The target is an O-methyltransferase domain-containing protein from Aspergillus.

Target sequence: MTSSRHRSLKVPNSTYYLRRILRDYPEAQGIKILKNLRAVMAHDSQTLIDEMVLPGTNVPWQATLANLSLMVSMGGKERSKEQWETLAELSDLCVAEVHTYDKSDNFSVIVMELR

Starting nanobody, numbered sequentially along the chain: QVQLVESGGGLVQPGGSLRLSCAASGFTDDKGAMTWVRQAPGKGPEWIATISYSGKALYDDSTKGRFTISRDNAKNTLYLQMTSLKPEDTALYYCAKDDPFTLYGDEFDYAYRGPGTQVTVSS

A model of the two together, with the target as the first chain:
């Protein structure tokens, strides 16, 4: 048995901007938020995620200490590039670009688009 | 015609194992993420796990470590390997694709889902 579908109205050329929201949610709820956005995105739409992007697994010891400091100093979940890519992929989005605008704290805009 | 068909449920003793399957057919885009959800009588739906086409997976904490989601893209089939089953796991298990991924309501567009397969863990 297949369930019925309801399709959302899509807005061409739209840009959706989330700043420091997704870090407050575990992965399952992050997927929920991104799927809500995906439902209203057109082929030329973008979702911009303005968050810290943690360094990858082959980082120097200094970057490893920074990751531990983030764990102590925050109540939310900061994510690596790979984790952001996984979250997007599980939400049927793709990461088109990661633009770091504050290299000292690794704050970046993650650009997500429809697959 | 889009179709999702679950199988592999049944009656099992606590501590037992089951492997659920979900055959998907008729989708124009066969590269979307696929999801297992369960629903016990008198309760709302409970998300279990989602897997991407590339095999990346995310699990709910309550079943993490006991349940494994996988997919065979050549057969367009989704699997859930369940181990260490408990009476609390008794539910109707169904798969979903192109889904409203919701834990608490209907904030997303409706998705395709199958009729489900019953898993009963009997003490």
């Amino acid at each position: 048995m297949t369930s019925s579908r309801h399709r959302s109205l899509k807005v061409p050329n739209s840009t959706y901007y989330l700043r420091r929201i997704l870090r407050d949610y575990p992965e399952a709820q992050g997927i929920k938020i991104l799927k809500n956005l995906r439902a209203v995105m057109a082929h030329d739409s973008q979702t911009l995620i303005d968050e810290m992007v943690l360094p990858g697994t082959n980082v120097p010891w200094q970057a490893t200490l920074a990751n531990l400091s983030l764990m102590v100093s925050m109540g939310g979940k900061e994510r690596s590039k790979e984790q952001w890519e996984t979250l997007a992929e599980l939400s049927d989005l793709c990461v088109a670009e990661v633009h770091t605008y504050d290299k000292s704290d690794n704050f970046s805009v993650i650009v997500m688009e429809l697959r | 015609q889009v179709q999702l068909v679950e199988s592999g449920g049944g009656l099992v003793q606590p501590g037992g194992s089951l492997r659920l399957s979900c055959a998907a057919s008729g989708f124009t885009d066969d590269k979307g993420a696929m999801t297992w959800v369960r629903q016990a009588p008198g309760k709302g739906p409970e998300w279990i796990a989602t897997i991407s086409y590339s095999g990346k997976a995310l699990y709910d904490d309550s079943t993490k470590g006991r349940f494994t989601i996988s997919r065979d893209n050549a057969k367009n089939t989704l699997y859930l390997q369940m181990t260490s089953l408990k009476p609390e796991d008794t539910a109707l298990y169904y798969c979903a694709k192109d889904d409203p991924f919701t834990l608490y309501g209907d904030e997303f567009d409706y998705a395709y889902r199958g009729p489900g397969t019953q898993v009963t863990v009997s003490s």

Every structure and outcome here is computed, and none rests on a binding measurement.

Variant 1. In the binder's CDR1, Ala33 rests against target Leu90 and makes a backbone hydrogen bond to target Asp92. What does A33Y do?

Result: It is predicted to be severely damaging, and the starting design remains the parent, the best design so far. No reliable binding pose emerges, perhaps because the ring cannot fit where a methyl group does.

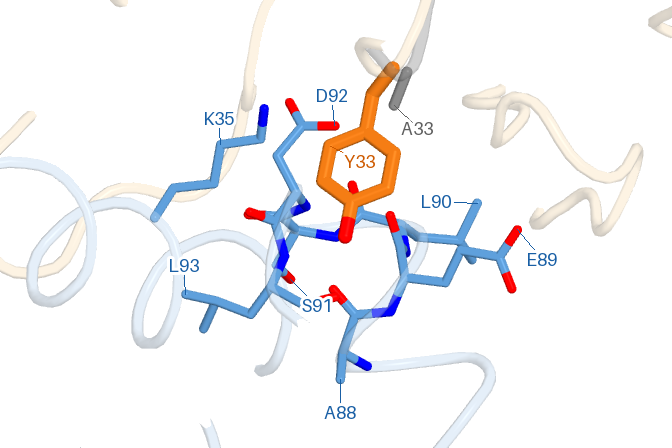
A33Y near target Leu90 and Asp92, with the old side chain gray, the new one orange and target residues blue. The close-ups each come from a single predicted structure, whose polar contacts are dashed; a bond that most other predictions lack is treated as absent in the text.

Variant 2. Leu103 in CDR3 has no stable contact with the target. How does L103K fare?

Result: It is predicted to be tolerated, with no gain, and is not kept. Lys103 only grazes target Ala39 and Val40. The binder shifts, adding backbone hydrogen bonds to target Lys32 and Asn36 without evident benefit.

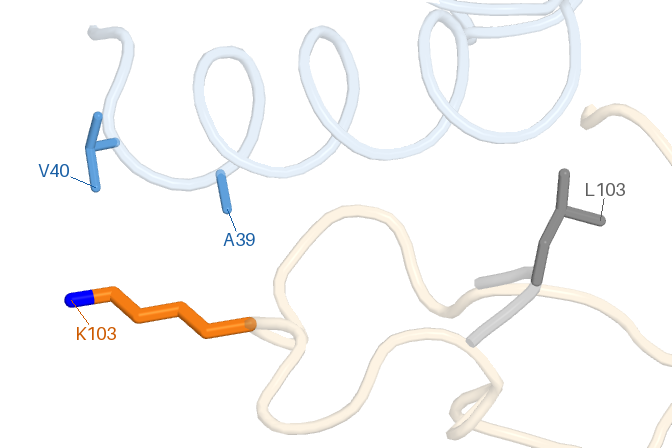
L103K beside target Ala39 and Val40.

Variant 3. What if A33K puts a long, charged chain in place of the CDR1 alanine that meets target Leu90 and Asp92?

Result: The variant falls far behind in the prediction and is dropped. Like tyrosine, lysine leaves the binder without a dependable placement, suggesting that size is the shared problem.

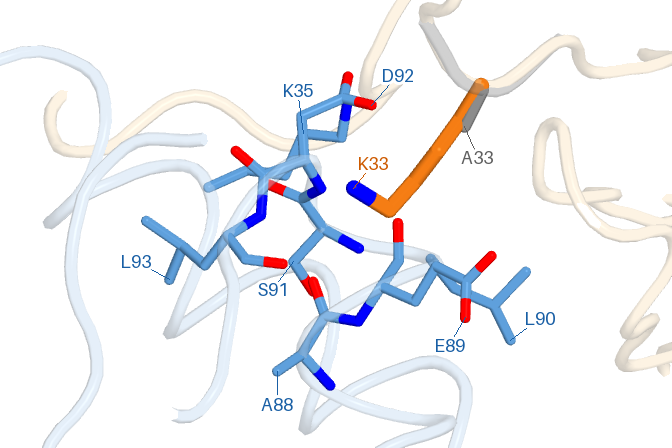
A33K near target Lys35, Leu90 and Asp92.

Variant 4. Leu58 in CDR2 lies against target Glu27 and Leu90, and Phe101 in CDR3 against target Lys35. What follows from L58A+F101Y?

Result: The pair outperforms the parent in silico and replaces it. In a shifted pose, Ala58 retains only the Glu27 contact, while Tyr101 brushes target Ala39. These sparser contacts do not explain the gain, and neither substitution can be credited alone.

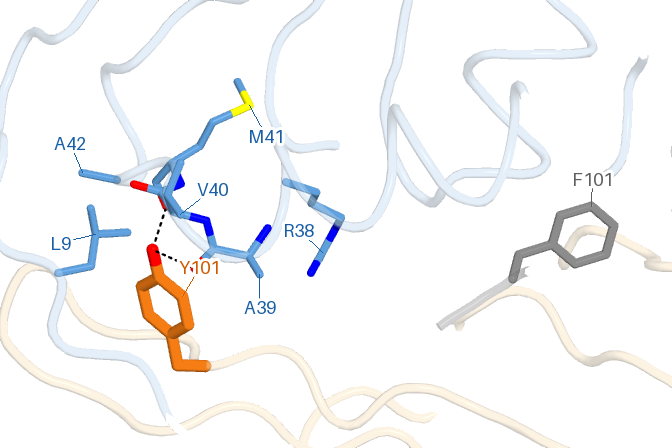
F101Y near target Arg38, Ala39 and Val40.

Variant 5. Gly32 in CDR1 lightly touches target Asp92 and Arg115. What is the effect of G32Y?

Result: It comes out behind in the prediction, so the parent stands. The binder docks differently, with no lasting partner for Tyr32. Glycine's small size or backbone freedom may help this loop sit against the target.

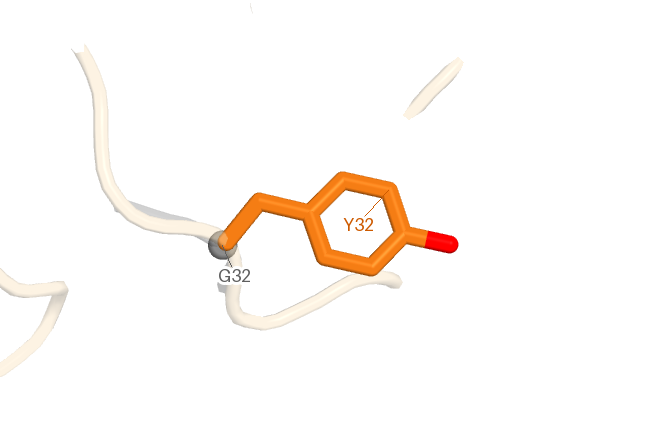
G32Y, with no target residue close enough to draw.

Variant 6. Tyr104 in CDR3 makes no consistent target contact. What happens when Y104F removes its hydroxyl?

Result: The variant draws level in silico and is not carried forward. The pose moves and Phe104 leans on target Arg5, but the hydroxyl seems to matter little in this parent.

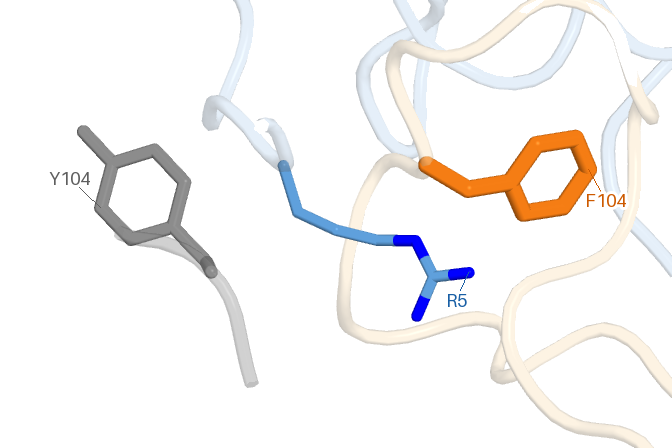
Y104F beside target Arg5.

Variant 7. Asp98 in CDR3 sits against target Lys35 and forms a salt bridge with it. How does D98F compare?

Result: It underperforms badly in silico and is discarded. No credible pose is found. A bulky, neutral ring cannot replace the charge pair, which probably helps anchor CDR3.

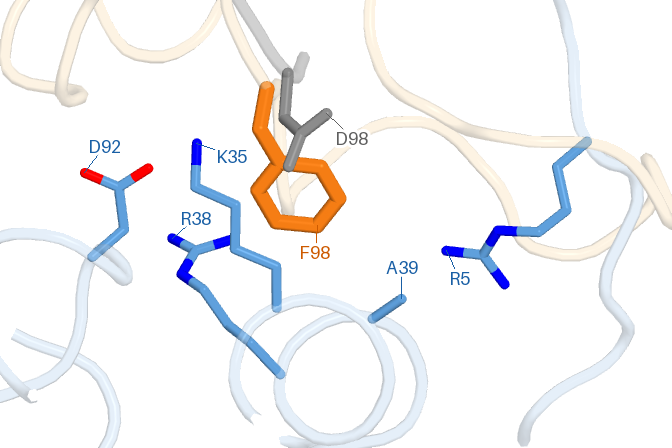
D98F near target Lys35, Arg38 and Ala39.

Variant 8. Ala33 in CDR1 and Thr50 in CDR2 both touch target Leu90, and Ala33 also hydrogen-bonds to target Asp92. What does A33F+T50N do?

Result: The prediction puts it far behind the parent, which stays. The binder cannot be placed with confidence. A large residue at position 33 is again the likely cause, although the more polar Asn50 may contribute.

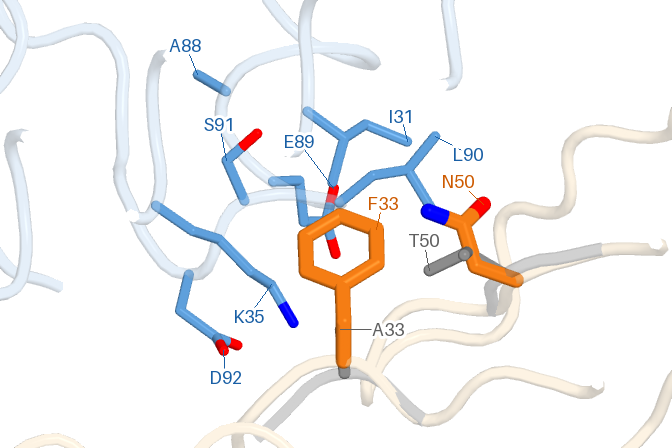
A33F+T50N near target Ile31, Leu90 and Asp92.

Variant 9. Gly105 in CDR3 has no regular partner on the target. What comes of G105D?

Result: The substitution is predicted to be advantageous, and this variant becomes the parent. Asp105 has no regular partner either, but the pose adjusts. Binder Thr50 now meets target Ile31, Asp98 gains a salt bridge to target Lys32, and Asp99 gains a backbone hydrogen bond to target Arg38. The benefit appears indirect: aspartate may restrict the loop's shape or complement this positively charged surface.

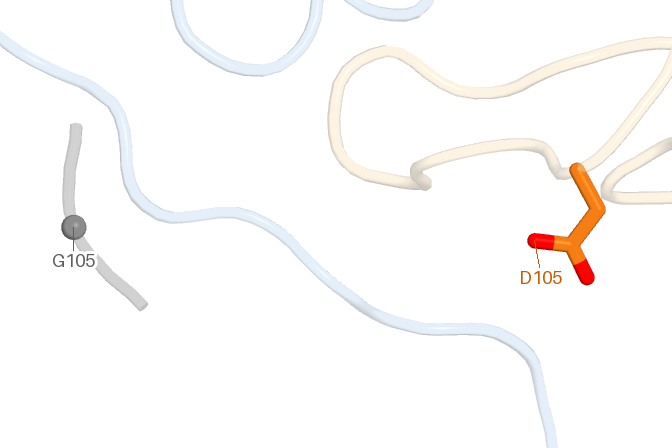
G105D, with no target residue within drawing range.

Variant 10. In CDR3, Asp109 forms a salt bridge with target Arg5 and a backbone hydrogen bond to target Lys32, while Tyr110 contacts both. How does D109K+Y110Q fare?

Result: It is predicted to be highly damaging and is rejected. Neither new residue holds on to the target. As the binder shifts, Thr50 leaves target Ile31 and Asp98 loses its bridge to Lys32. Charge repulsion is a plausible cause, but cannot be separated from the loss of the aromatic ring.

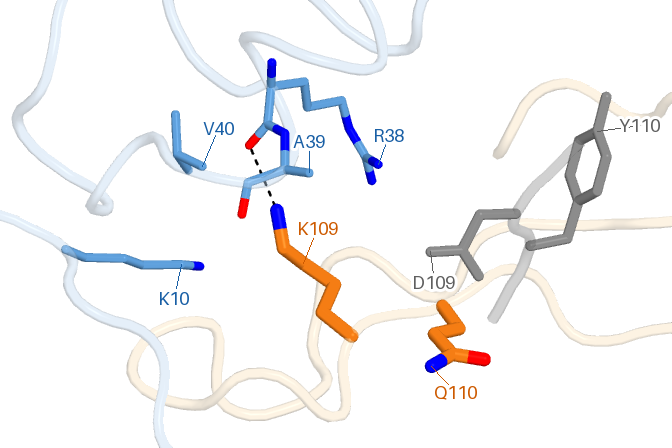
D109K+Y110Q with target Lys10, Arg38, Ala39 and Val40.

Variant 11. Glu107 in CDR3 lies against target Ala28 and Gln29, hydrogen-bonding to the latter. What does E107L change?

Result: The prediction is essentially a tie, and the parent is retained. Leu107 keeps both packing contacts without the hydrogen bond, which therefore seems dispensable. Elsewhere, binder Leu103 reaches target Ala39, while the hold on target Arg5 loosens.

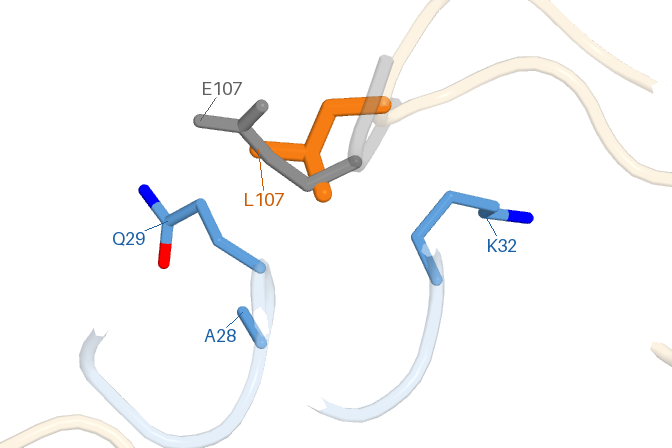
E107L beside target Ala28, Gln29 and Lys32.

Variant 12. Lys56 in CDR2 runs along target Thr86 and Glu89, forming a salt bridge with the glutamate. Tyr104 in CDR3 now rests on target Lys32 and Lys35, with a backbone hydrogen bond to Asn36. What follows from K56L+Y104F?

Result: The pair underperforms in silico and is set aside. Leu56 preserves the packing but not the salt bridge, Phe104 loses Lys35, and several CDR3 contacts with target Arg5 disappear. The missing charge may be responsible, though Y104F was tolerated only in an earlier pose and could matter here.

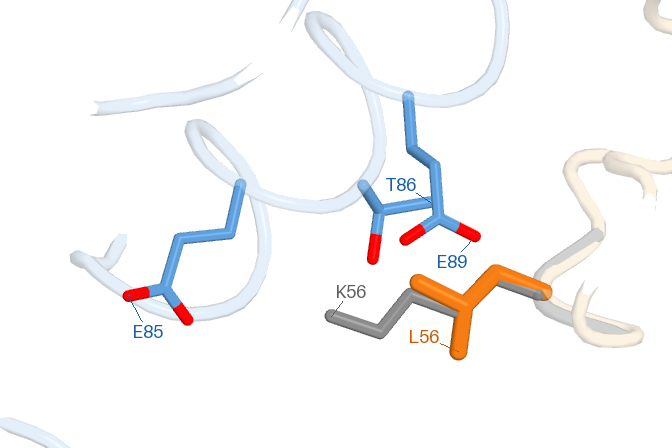
K56L beside target Glu85, Thr86 and Glu89.

Variant 13. Ser54 in CDR2 hydrogen-bonds to target Glu89. Asp99 in CDR3 pairs with target Arg7 and makes a backbone hydrogen bond to target Arg38. What is the effect of S54K+D99I?

Result: This variant comes out far behind in the prediction and is not kept. No trustworthy pose remains. Losing the Arg7 salt bridge, crowding Glu89, or both could account for it.

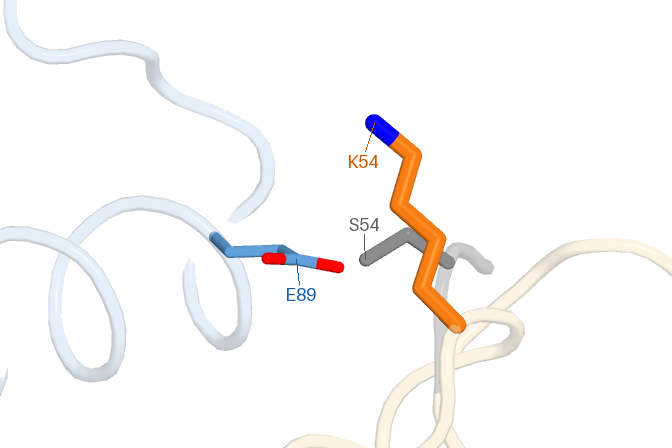
S54K beside target Glu89.

Variant 14. Asp29 in CDR1 forms a salt bridge with target Arg115, and Thr50 in CDR2 touches target Ile31 and Leu90. How does D29K+T50S compare?

Result: The parent outperforms it in silico and stays. Lys29 finds no stable partner, Ser50 keeps only Leu90, and binder Lys56 loses its bridge to target Glu89. Both the reversed charge and the missing threonine methyl may carry a cost.

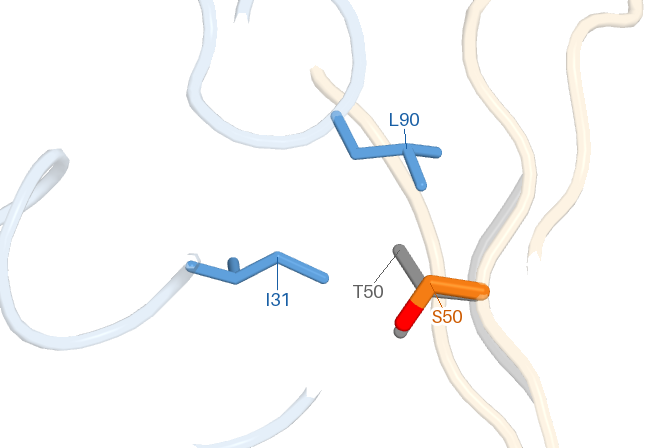
T50S beside target Ile31 and Leu90.

Variant 15. Lys56 in CDR2 contacts target Thr86 and Glu89, and Glu107 in CDR3 contacts target Ala28 and Gln29. What does K56L+E107A do?

Result: It is predicted to be damaging and is dropped. Leu56 again packs without a salt bridge, while Ala107 only skims target Gln29 and Lys32. Both variants containing K56L fall behind, which points toward the charge pair without isolating it.

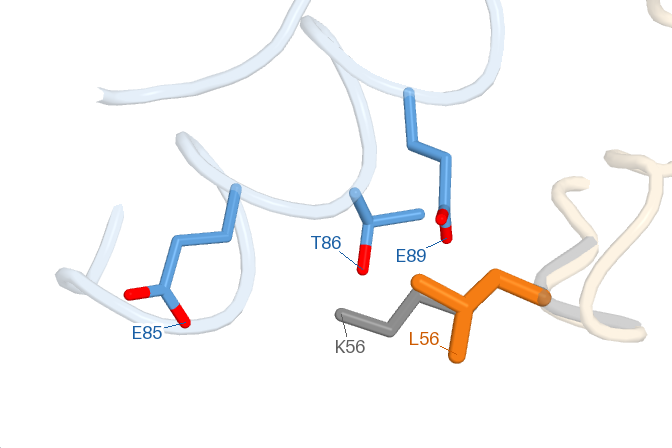
K56L with target Glu85, Thr86 and Glu89.

Variant 16. In CDR3, Tyr101 now lies against target Arg7 and Lys10 and makes backbone hydrogen bonds with target Ser8, while Glu107 meets target Ala28 and Gln29. What comes of Y101G+E107V?

Result: It comes out behind in the prediction, leaving the parent unchanged. Gly101 retains only backbone bonding to Ser8, and Val107 only packing against Gln29. Binder Asp99 and Pro100 also lose backbone hydrogen bonds to the target. Removing the ring may loosen the loop, although valine could share the blame.

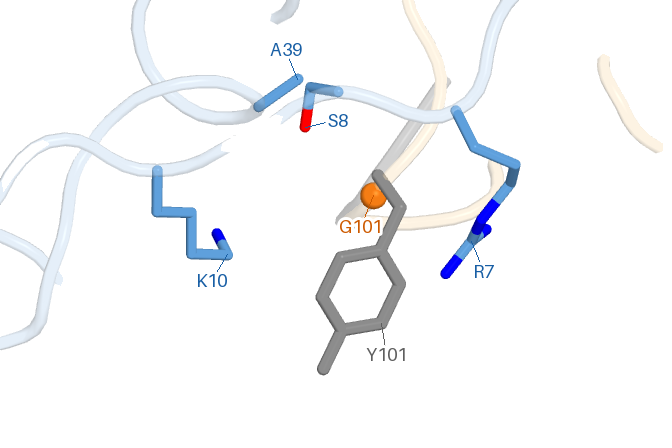
Y101G near target Arg7, Ser8 and Lys10.

The best design overall is variant 9, carrying L58A+F101Y+G105D. It comes out far ahead of the start in the prediction, and its interface is modelled with moderate confidence.

Final sequence: QVQLVESGGGLVQPGGSLRLSCAASGFTDDKGAMTWVRQAPGKGPEWIATISYSGKAAYDDSTKGRFTISRDNAKNTLYLQMTSLKPEDTALYYCAKDDPYTLYDDEFDYAYRGPGTQVTVSS

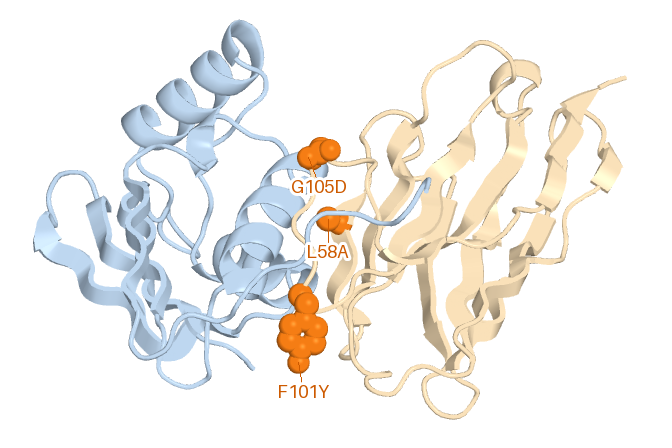
The final complex, with the target pale blue, the binder pale orange and the side chains of L58A+F101Y+G105D as orange spheres.

Against this target, the predictions favor an acidic CDR3 facing basic residues: binder Asp98 with target Lys32 and Lys35, Asp99 with Arg7, and Asp109 with Arg5. Binder Asp105 appears to help indirectly, and Tyr101, Tyr104 and Tyr110 lay their rings against the target's basic side chains. Tyr101 is favored together with a small Ala58, while position 107 accepts glutamate or leucine.

Around target Glu89 and Leu90, the favored binder has a small Ala33, Thr50 for packing, Ser52 and Ser54 for hydrogen bonds, and Lys56 for a salt bridge. Its Asp29 adds a charge pair with target Arg115. The predictions argue most directly against bulky residues at binder positions 32 and 33 and an aromatic ring at 98. Paired substitutions also suggest avoiding the removal or reversal of charge at 29, 56, 99 and 109, and the loss of the ring at 101.